# A nanobody against a response regulatory domain from Eubacteriales

This site asks a binder to serve two kinds of chemistry at once. Its helices expose leucines and alanines that favor nonpolar company, yet among them lie aspartates, amides and basic residues that are costly to bury without a partner. The target is a response regulatory domain-containing protein from Eubacteriales, and the binder is a nanobody.

Target: MRRIVLDAQYSVMTSALTMALKHGRPDFQVQNAGPKTKDIVKLCRSCRADVLLLEVCPHPPRTLQDRLLLANDLRDVCPHCKTVLLVDEAEYPELATAVCLAKKDHIVDDFVYASVSPAYLSAMMDTL

Starting nanobody: QVKLEESGGGSVQTGGSLRLTCAASGRLPSNIFLGWFRQAPGKEREFVSGISRGGYLKGYADSVKGRFTISRDNAKNTVDLQMNSLKPEDTAIYYCAAGKTGLIYSPDSRVYYWGQGTQVTVSS

Predicted complex (target, then binder):
């Protein structure tokens, strides 16, 4: 069983991600957080999240800088929670490059592109 | 104790270049960003540039983009700021800084260590 907290810009995306994560793994516990760092960190602590999945876009409050600050704060409070960024690489190719660099810098634990298959996403969440 | 020491400041004319170096001594915490802030007379200290521990992520204030370049040498524990096309408004005391976050949105409250500062003066 994995405990996953996620935040994405649109409710349709949060629903789609929840369905994709639970595809073949109905034992996954998925909770949607709001965009605020304080609320995300509080939820991760209270549910003992294994993975935090965060959509990145060019606009506040979900910019790469916003998400890197969040990952840094989370590491102090929930050191066992892994952080994964999700980026639409077709829409935002330069942002996707920066997301890859954030993983190379070990600021976040991994990333996925919006084109990711449900099976790949679930496998990643299970192995982190 | 971590200590940050700046060098390379001085006086140049408009359009000139300077290279600042910050040497860190002592053991820096993991996930530390290094960067530069500056303070002009009568103004608040402002972010100039930052670089991640691995050197892959770099940030610049809008006022210096395209003119300044930050780089980092982890083996020497140094950070350099190459300042080109200098303007009189770049005149300030430049401070090396270390904190948990150092990109463009790195407020002073997230800085753990400050250098003593080095003066940069750009004349007309």
């Amino acid at each position: 069983m994995r405990r996953i907290v996620l935040d994405a810009q649109y409710s349709v995306m949060t629903s789609a991600l929840t369905m994709a994560l639970k595809h073949g793994r109905p034992d996954f516990q998925v909770q949607n957080a709001g965009p605020k760092t304080k609320d995300i960190v509080k939820l991760c602590r209270s549910c003992r999240a294994d993975v935090l999945l965060l959509e990145v876009c060019p606009h506040p409050p979900r910019t790469l800088q916003d998400r890197l600050l969040l990952a840094n704060d989370l590491r102090d409070v929930c050191p066992h929670c892994k952080t994964v960024l999700l980026v639409d690489e077709a829409e935002y190719p330069e942002l996707a490059t920066a997301v890859c660099l954030a993983k190379k810098d070990h600021i976040v634990d991994d990333f996925v592109y919006a084109s990711v298959s449900p099976a790949y996403l679930s496998a990643m969440m299970d192995t982190l | 104790q971590v200590k940050l020491e700046e060098s390379g400041g001085g006086s140049v004319q408009t359009g000139g270049s300077l290279r600042l170096t910050c040497a860190a001594s002592g053991r820096l915490p993991s996930n530390i960003f290094l960067g530069w802030f500056r303070q002009a007379p009568g103004k608040e200290r402002e972010f100039v540039s930052g670089i991640s521990r691995g050197g892959y992520l770099k940030g610049y204030a809008d006022s210096v983009k395209g003119r300044f370049t930050i780089s980092r040498d982890n083996a020497k524990n140094t950070v350099d700021l190459q300042m080109n096309s200098l303007k009189p408004e770049d005149t300030a005391i430049y401070y090396c800084a270390a904190g948990k976050t150092g990109l463009i949105y790195s407020p002073d409250s997230r800085v753990y260590y400050w250098g003593q500062g080095t003066q940069v003066t750009v004349s007309s």

All structures and outcomes here come from computation, not measurement. Numbering is sequential along each chain, rather than by an antibody scheme.

Initially, the binder's CDR2 loop surrounds target D105, CDR1 meets target I107, and CDR3 lies along the helix bearing target Q65, L69 and N72. Every edit is to the binder, and each variant is compared with the template, the best design so far.

## S52→G and Y56→W

These CDR2 edits bring a large predicted loss. In the template, S52 hydrogen-bonds to target D105, and Y56 rests against target L101, K104 and D105. The variant cannot be placed reliably, so either the missing hydroxyl at 52 or the larger ring at 56 could be responsible.

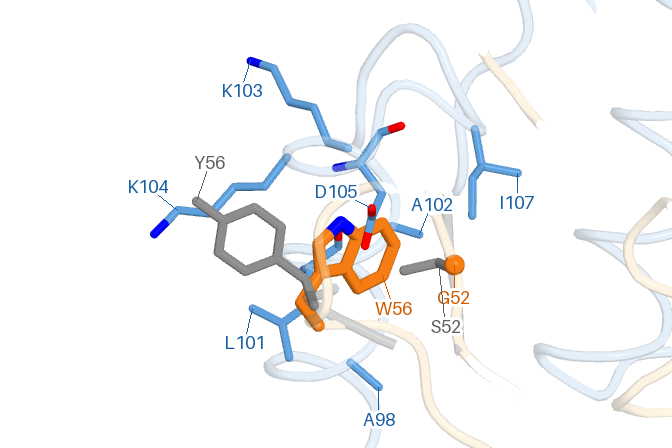
S52→G and Y56→W overlaid on the template's pose near target L101, K104 and D105, with old side chains gray, new ones orange and target residues blue. Dashes in these pictures mark polar contacts in a single prediction; the text goes by what most predictions agree on, which may be fewer bonds.

## N31→L, S52→D and R110→I

With an edit in each CDR, this variant scores far below the template. No dependable pose emerges. Aspartate at 52 would put a negative charge beside target D105, and isoleucine cannot keep R110's salt bridge to target D73. N31 only grazes the target in this template.

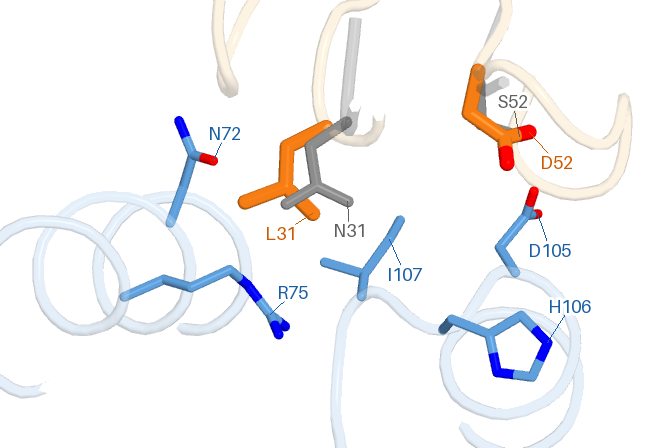
N31→L and S52→D overlaid on the template's pose near target R75, D105 and H106.

## G54→K and T101→A

The pair is predicted to strengthen binding and enters the template. In CDR2, lysine keeps glycine's backbone hydrogen bond to target D105, adds packing against D105 and H106, and hydrogen-bonds to that histidine. In CDR3, alanine meets target L69 as threonine did. The added reach at 54 is the likelier benefit, though it is not isolated.

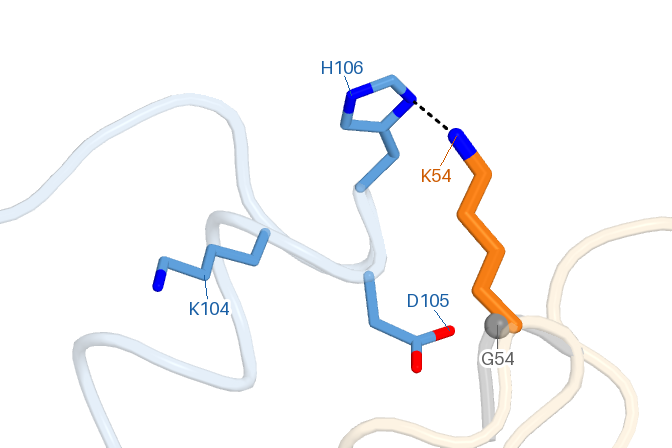
G54→K beside target K104, D105 and H106.

## F33→M and Y105→D

This variant scores below the template. In CDR1, methionine fails to hold the contact that F33's ring makes with target I107, suggesting that a broad, rigid surface suits this spot. In CDR3, the new aspartate merely brushes target Q65, while binder I104 loses its backbone bond to that glutamine.

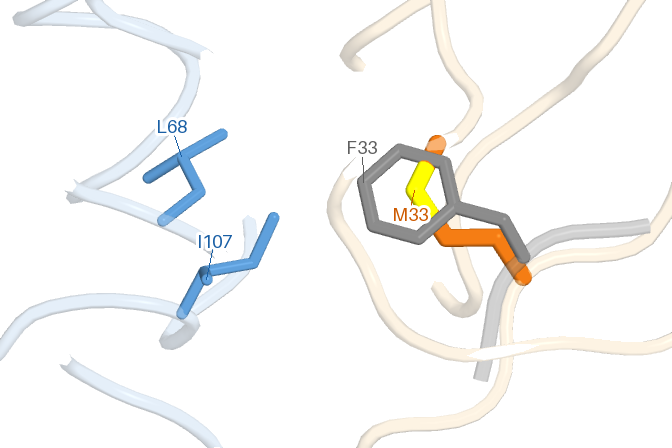
F33→M near target L68 and I107.

## K54→R, I104→T and S106→T

The three edits yield a predicted gain and are carried forward. Arginine retains lysine's contacts and adds a hydrogen bond to the backbone of target D105, plausibly because its guanidinium offers more donors. Both CDR3 threonines only skim target Q65, and I104's backbone bond there disappears. Elsewhere, binder R53 gains a backbone bond to target D105, and binder L103 reaches target L64.

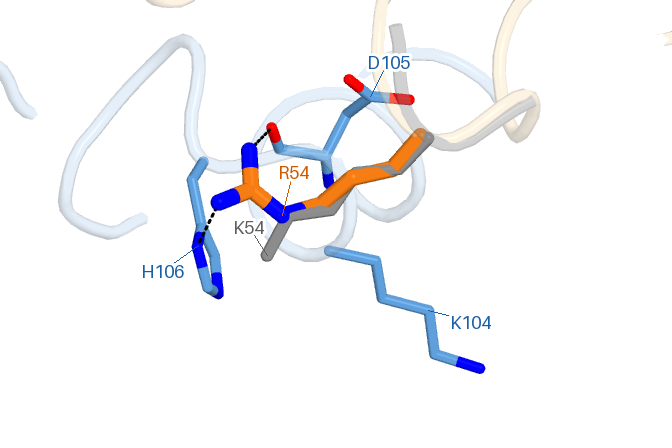
K54→R beside target K104, D105 and H106.

## R54→Q and K100→R

These edits are predicted to weaken binding greatly. The shorter, neutral glutamine gives up target H106 and the bond to the D105 backbone. In CDR3, arginine preserves K100's salt bridges to target D73 and D76 but loses its packing on target L69. Either change could contribute.

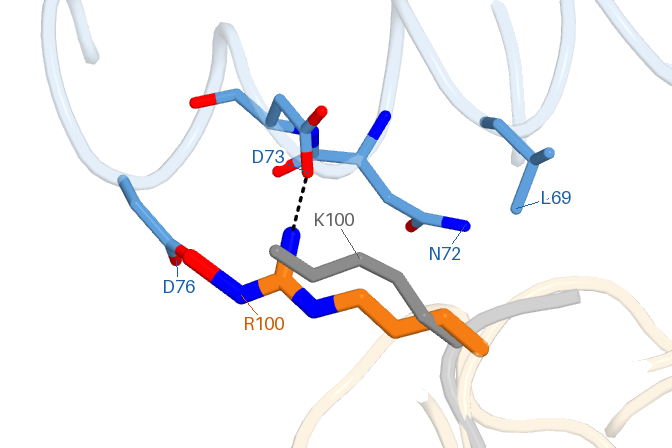
K100→R among target L69, N72, D73 and D76.

## L57→R and L103→V

The variant scores far below the template, and its pose is uncertain. L57 in CDR2 normally covers target A98, L101 and A102, a nonpolar patch probably ill suited to a charge. L103 in CDR3 touches target L64, which the shorter valine may not reach.

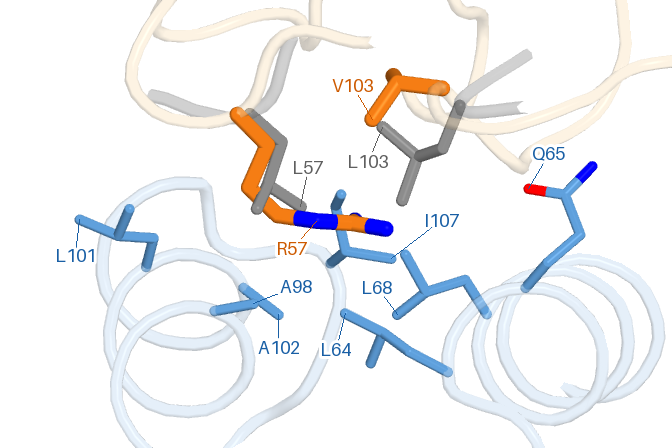
L57→R and L103→V overlaid on the template's pose near target L64, A98, L101 and A102.

## R53→S, G99→I and T104→V

The variant scores about level with the template, which stays. Serine at 53 keeps the backbone bond to target D105 and adds another hydrogen bond to it, while CDR3 positions 99 and 104 remain peripheral. Binder K100 loses its salt bridge to target D76, so small gains and losses may cancel.

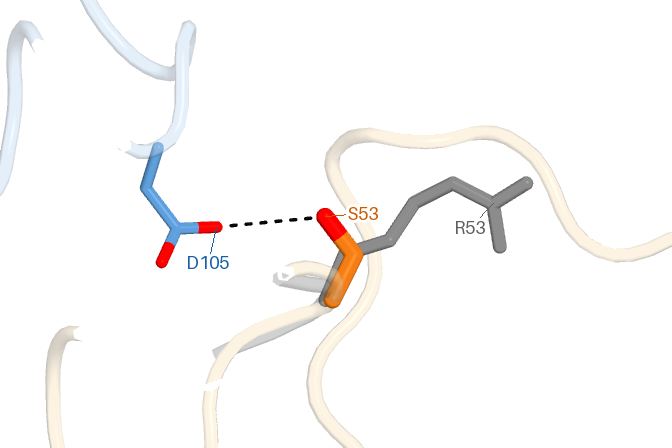
R53→S beside target D105.

## N31→R, G102→D and L103→F

A large predicted loss follows these edits. In CDR1, N31 now hydrogen-bonds to the backbone of target H106 and packs against I107. Arginine keeps the bond but leaves I107 and approaches target R75, a likely repulsion. In CDR3, D102 finds no lasting partner, and F103 trades target L64 and a backbone bond to Q65 for L68.

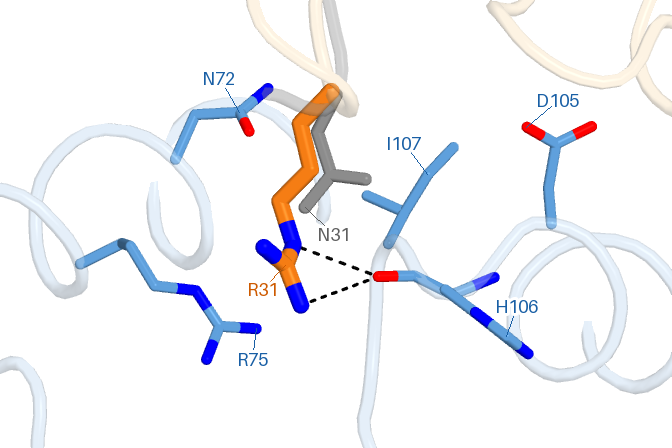
N31→R near target R75, H106 and I107.

## R54→Q and T104→F

Together these score below the template. Glutamine again lacks arginine's hold on target H106 and the D105 backbone, reinforcing the case for a long, basic side chain. F104 hardly engages target Q65, and binder L103 slips off target L64.

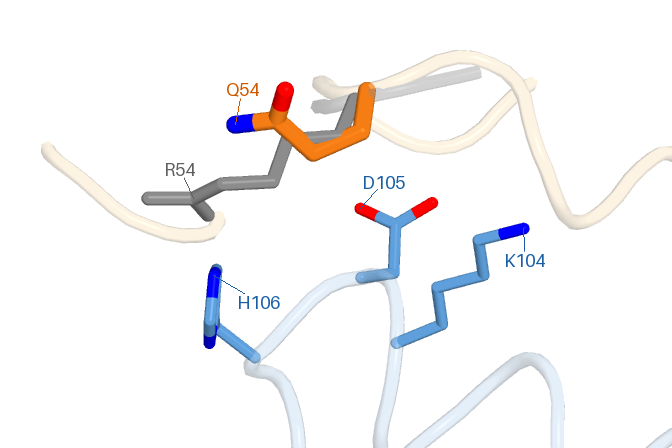
R54→Q beside target K104, D105 and H106.

## L57→M and L103→F

Replacing both leucines is predicted to weaken binding. Methionine keeps target L101 and A102, exchanging A98 for L68 and I107. Phenylalanine again loses target L64 and the backbone bond to Q65. Both newcomers are nonpolar, so shape probably matters as well as hydrophobicity.

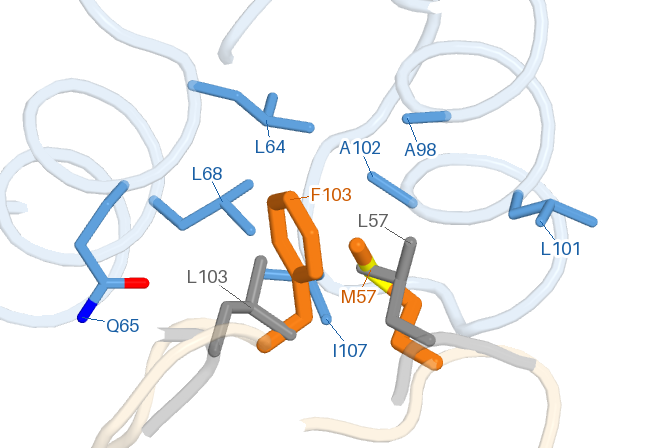
L57→M and L103→F among target L64, Q65, L68, L101 and A102.

## Y56→S and K100→R

The result is a large predicted loss. Serine hydrogen-bonds to target D105 but cannot cover L101 and K104 as the tyrosine ring does. R100 again keeps the salt bridges while leaving target L69. Both variants carrying R100 fare very poorly, although neither tests it alone.

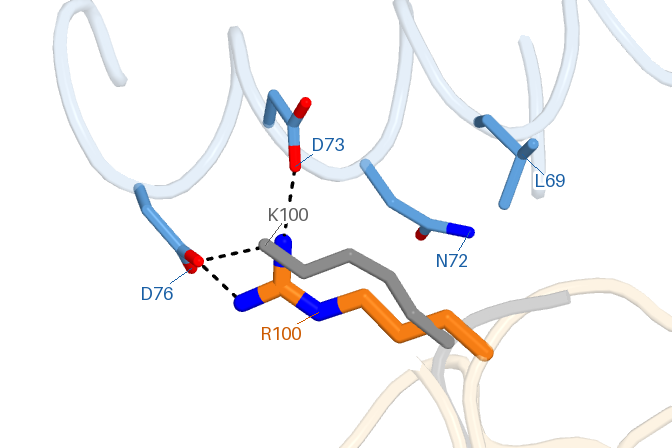
K100→R beside target L69, N72, D73 and D76.

## K100→S and R110→H

This CDR3 pair scores above the template and replaces it. Serine surrenders the salt bridges to target D73 and D76, retaining only packing on N72. Histidine keeps R110's contact with target L69 and also packs against and hydrogen-bonds to D73, while binder Y105 settles onto target Q65. Exposed salt bridges often contribute little, and the shorter side chains may let the loop sit better.

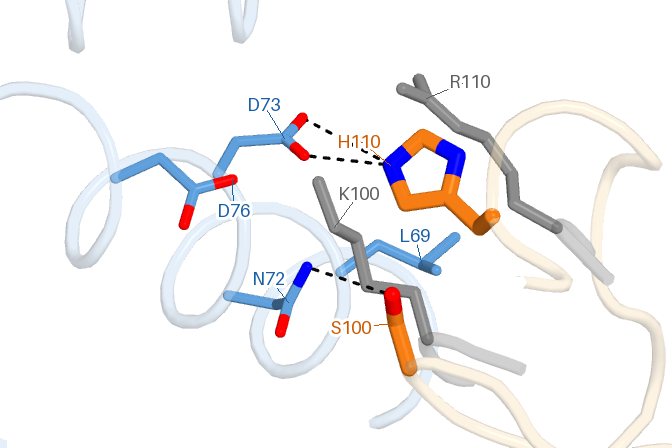
K100→S and R110→H near target L69, N72, D73 and D76.

## N31→F, L34→M and R53→S

The trio is predicted to weaken binding sharply. F31 lies against target R75, abandoning asparagine's contacts with H106 and I107. CDR1 position 34 stays out of the interface. S53 hydrogen-bonds to target D105, but binder R54 and G55 each lose a bond to that residue, suggesting a disturbed CDR2.

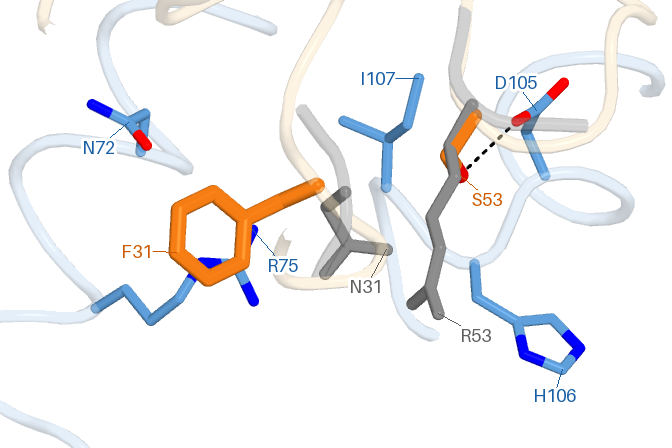
N31→F and R53→S near target R75, D105, H106 and I107.

## R54→K and S100→K

Restoring both lysines gives a predicted loss. K54 lacks arginine's bond to the backbone of target D105. K100 regains a salt bridge to target D73, but binder Y105 loses its packing on target Q65 and L69 and its hydrogen bond to D66. The ion pair may not repay these losses.

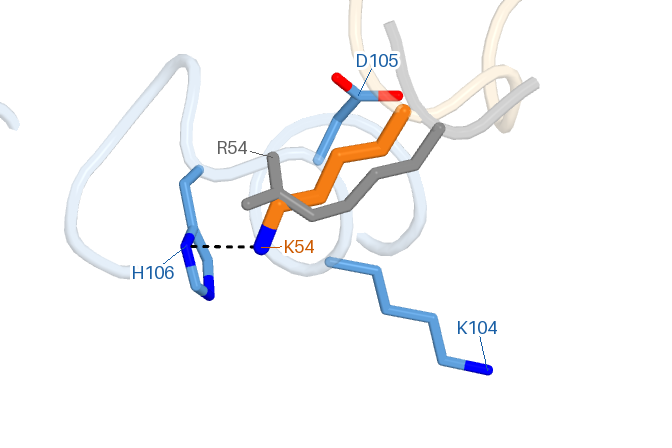
R54→K beside target K104, D105 and H106.

## N31→F and R54→K

This combination scores far below the template. F31 meets target N72 and R75 instead of H106 and I107, and K54 again misses the target D105 backbone. Binder G55 also loses its bond to D105, as it did before with F31.

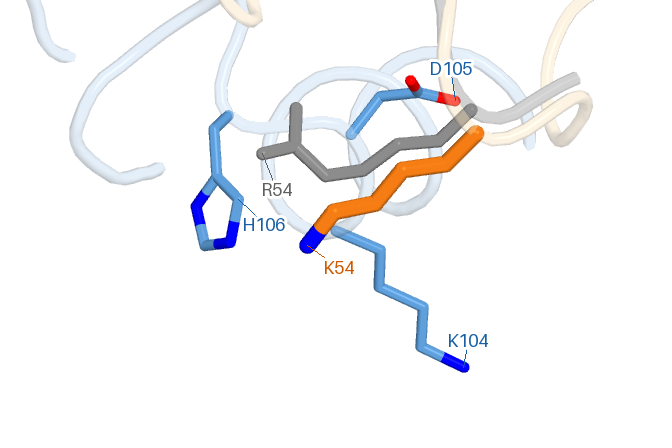
R54→K near target K104, D105 and H106.

## N31→F and R53→S

The predicted loss is large, even without L34→M. F31 again turns to target R75, S53 scarcely contacts target D105, and binder R54 and G55 each lose a bond there. Since R53→S appeared in a neutral variant and every F31 variant falls steeply, the phenylalanine is the stronger suspect.

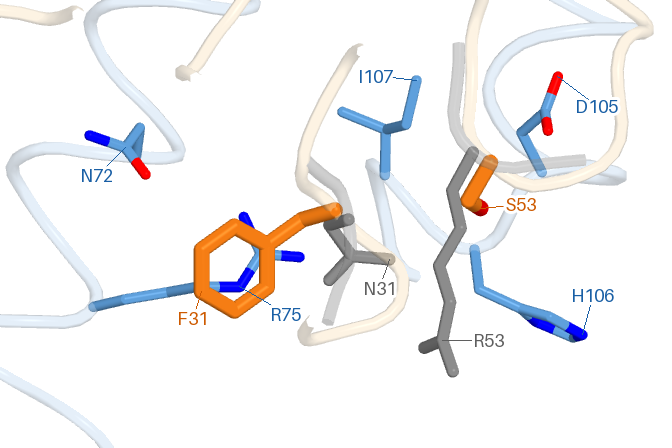
N31→F and R53→S beside target R75, D105, H106 and I107.

## What this target wants from a binder

The best design is the template established by K100→S and R110→H, which also carries G54→R, T101→A, I104→T and S106→T. It scores far above the start, with a confidently predicted interface.

Final nanobody: QVKLEESGGGSVQTGGSLRLTCAASGRLPSNIFLGWFRQAPGKEREFVSGISRRGYLKGYADSVKGRFTISRDNAKNTVDLQMNSLKPEDTAIYYCAAGSAGLTYTPDSHVYYWGQGTQVTVSS

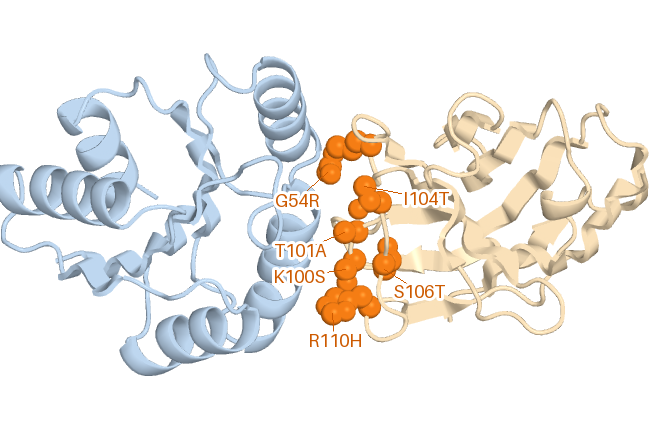
The final complex, with the target pale blue, the binder pale orange and side chains that differ from the start as orange spheres.

The predictions favor a CDR2 that rings target D105 with hydrogen bonds, from the S52 side chain and the backbone of binder residues 53 to 56. Position 54 does best with arginine, which also reaches target H106. Beside this polar core, they favor aromatic Y56 over target L101 and K104, and aliphatic L57 on target A98, L101 and A102. In CDR1, the small amide N31 suits the target H106 backbone, and F33 covers target I107.

In CDR3, the predictions favor close fit over added charge: small S100 and A101 against target N72 and L69, L103 on target L64, Y105 across target Q65, D66 and L69, and H110 at target D73.

Because the edits came in groups, the warnings are inferences. The predictions discourage like charges near target D105 or R75, a charge at binder position 57, bulky residues at 31, long basic ones at 100, and replacing L103 or the rings at 33 and 56.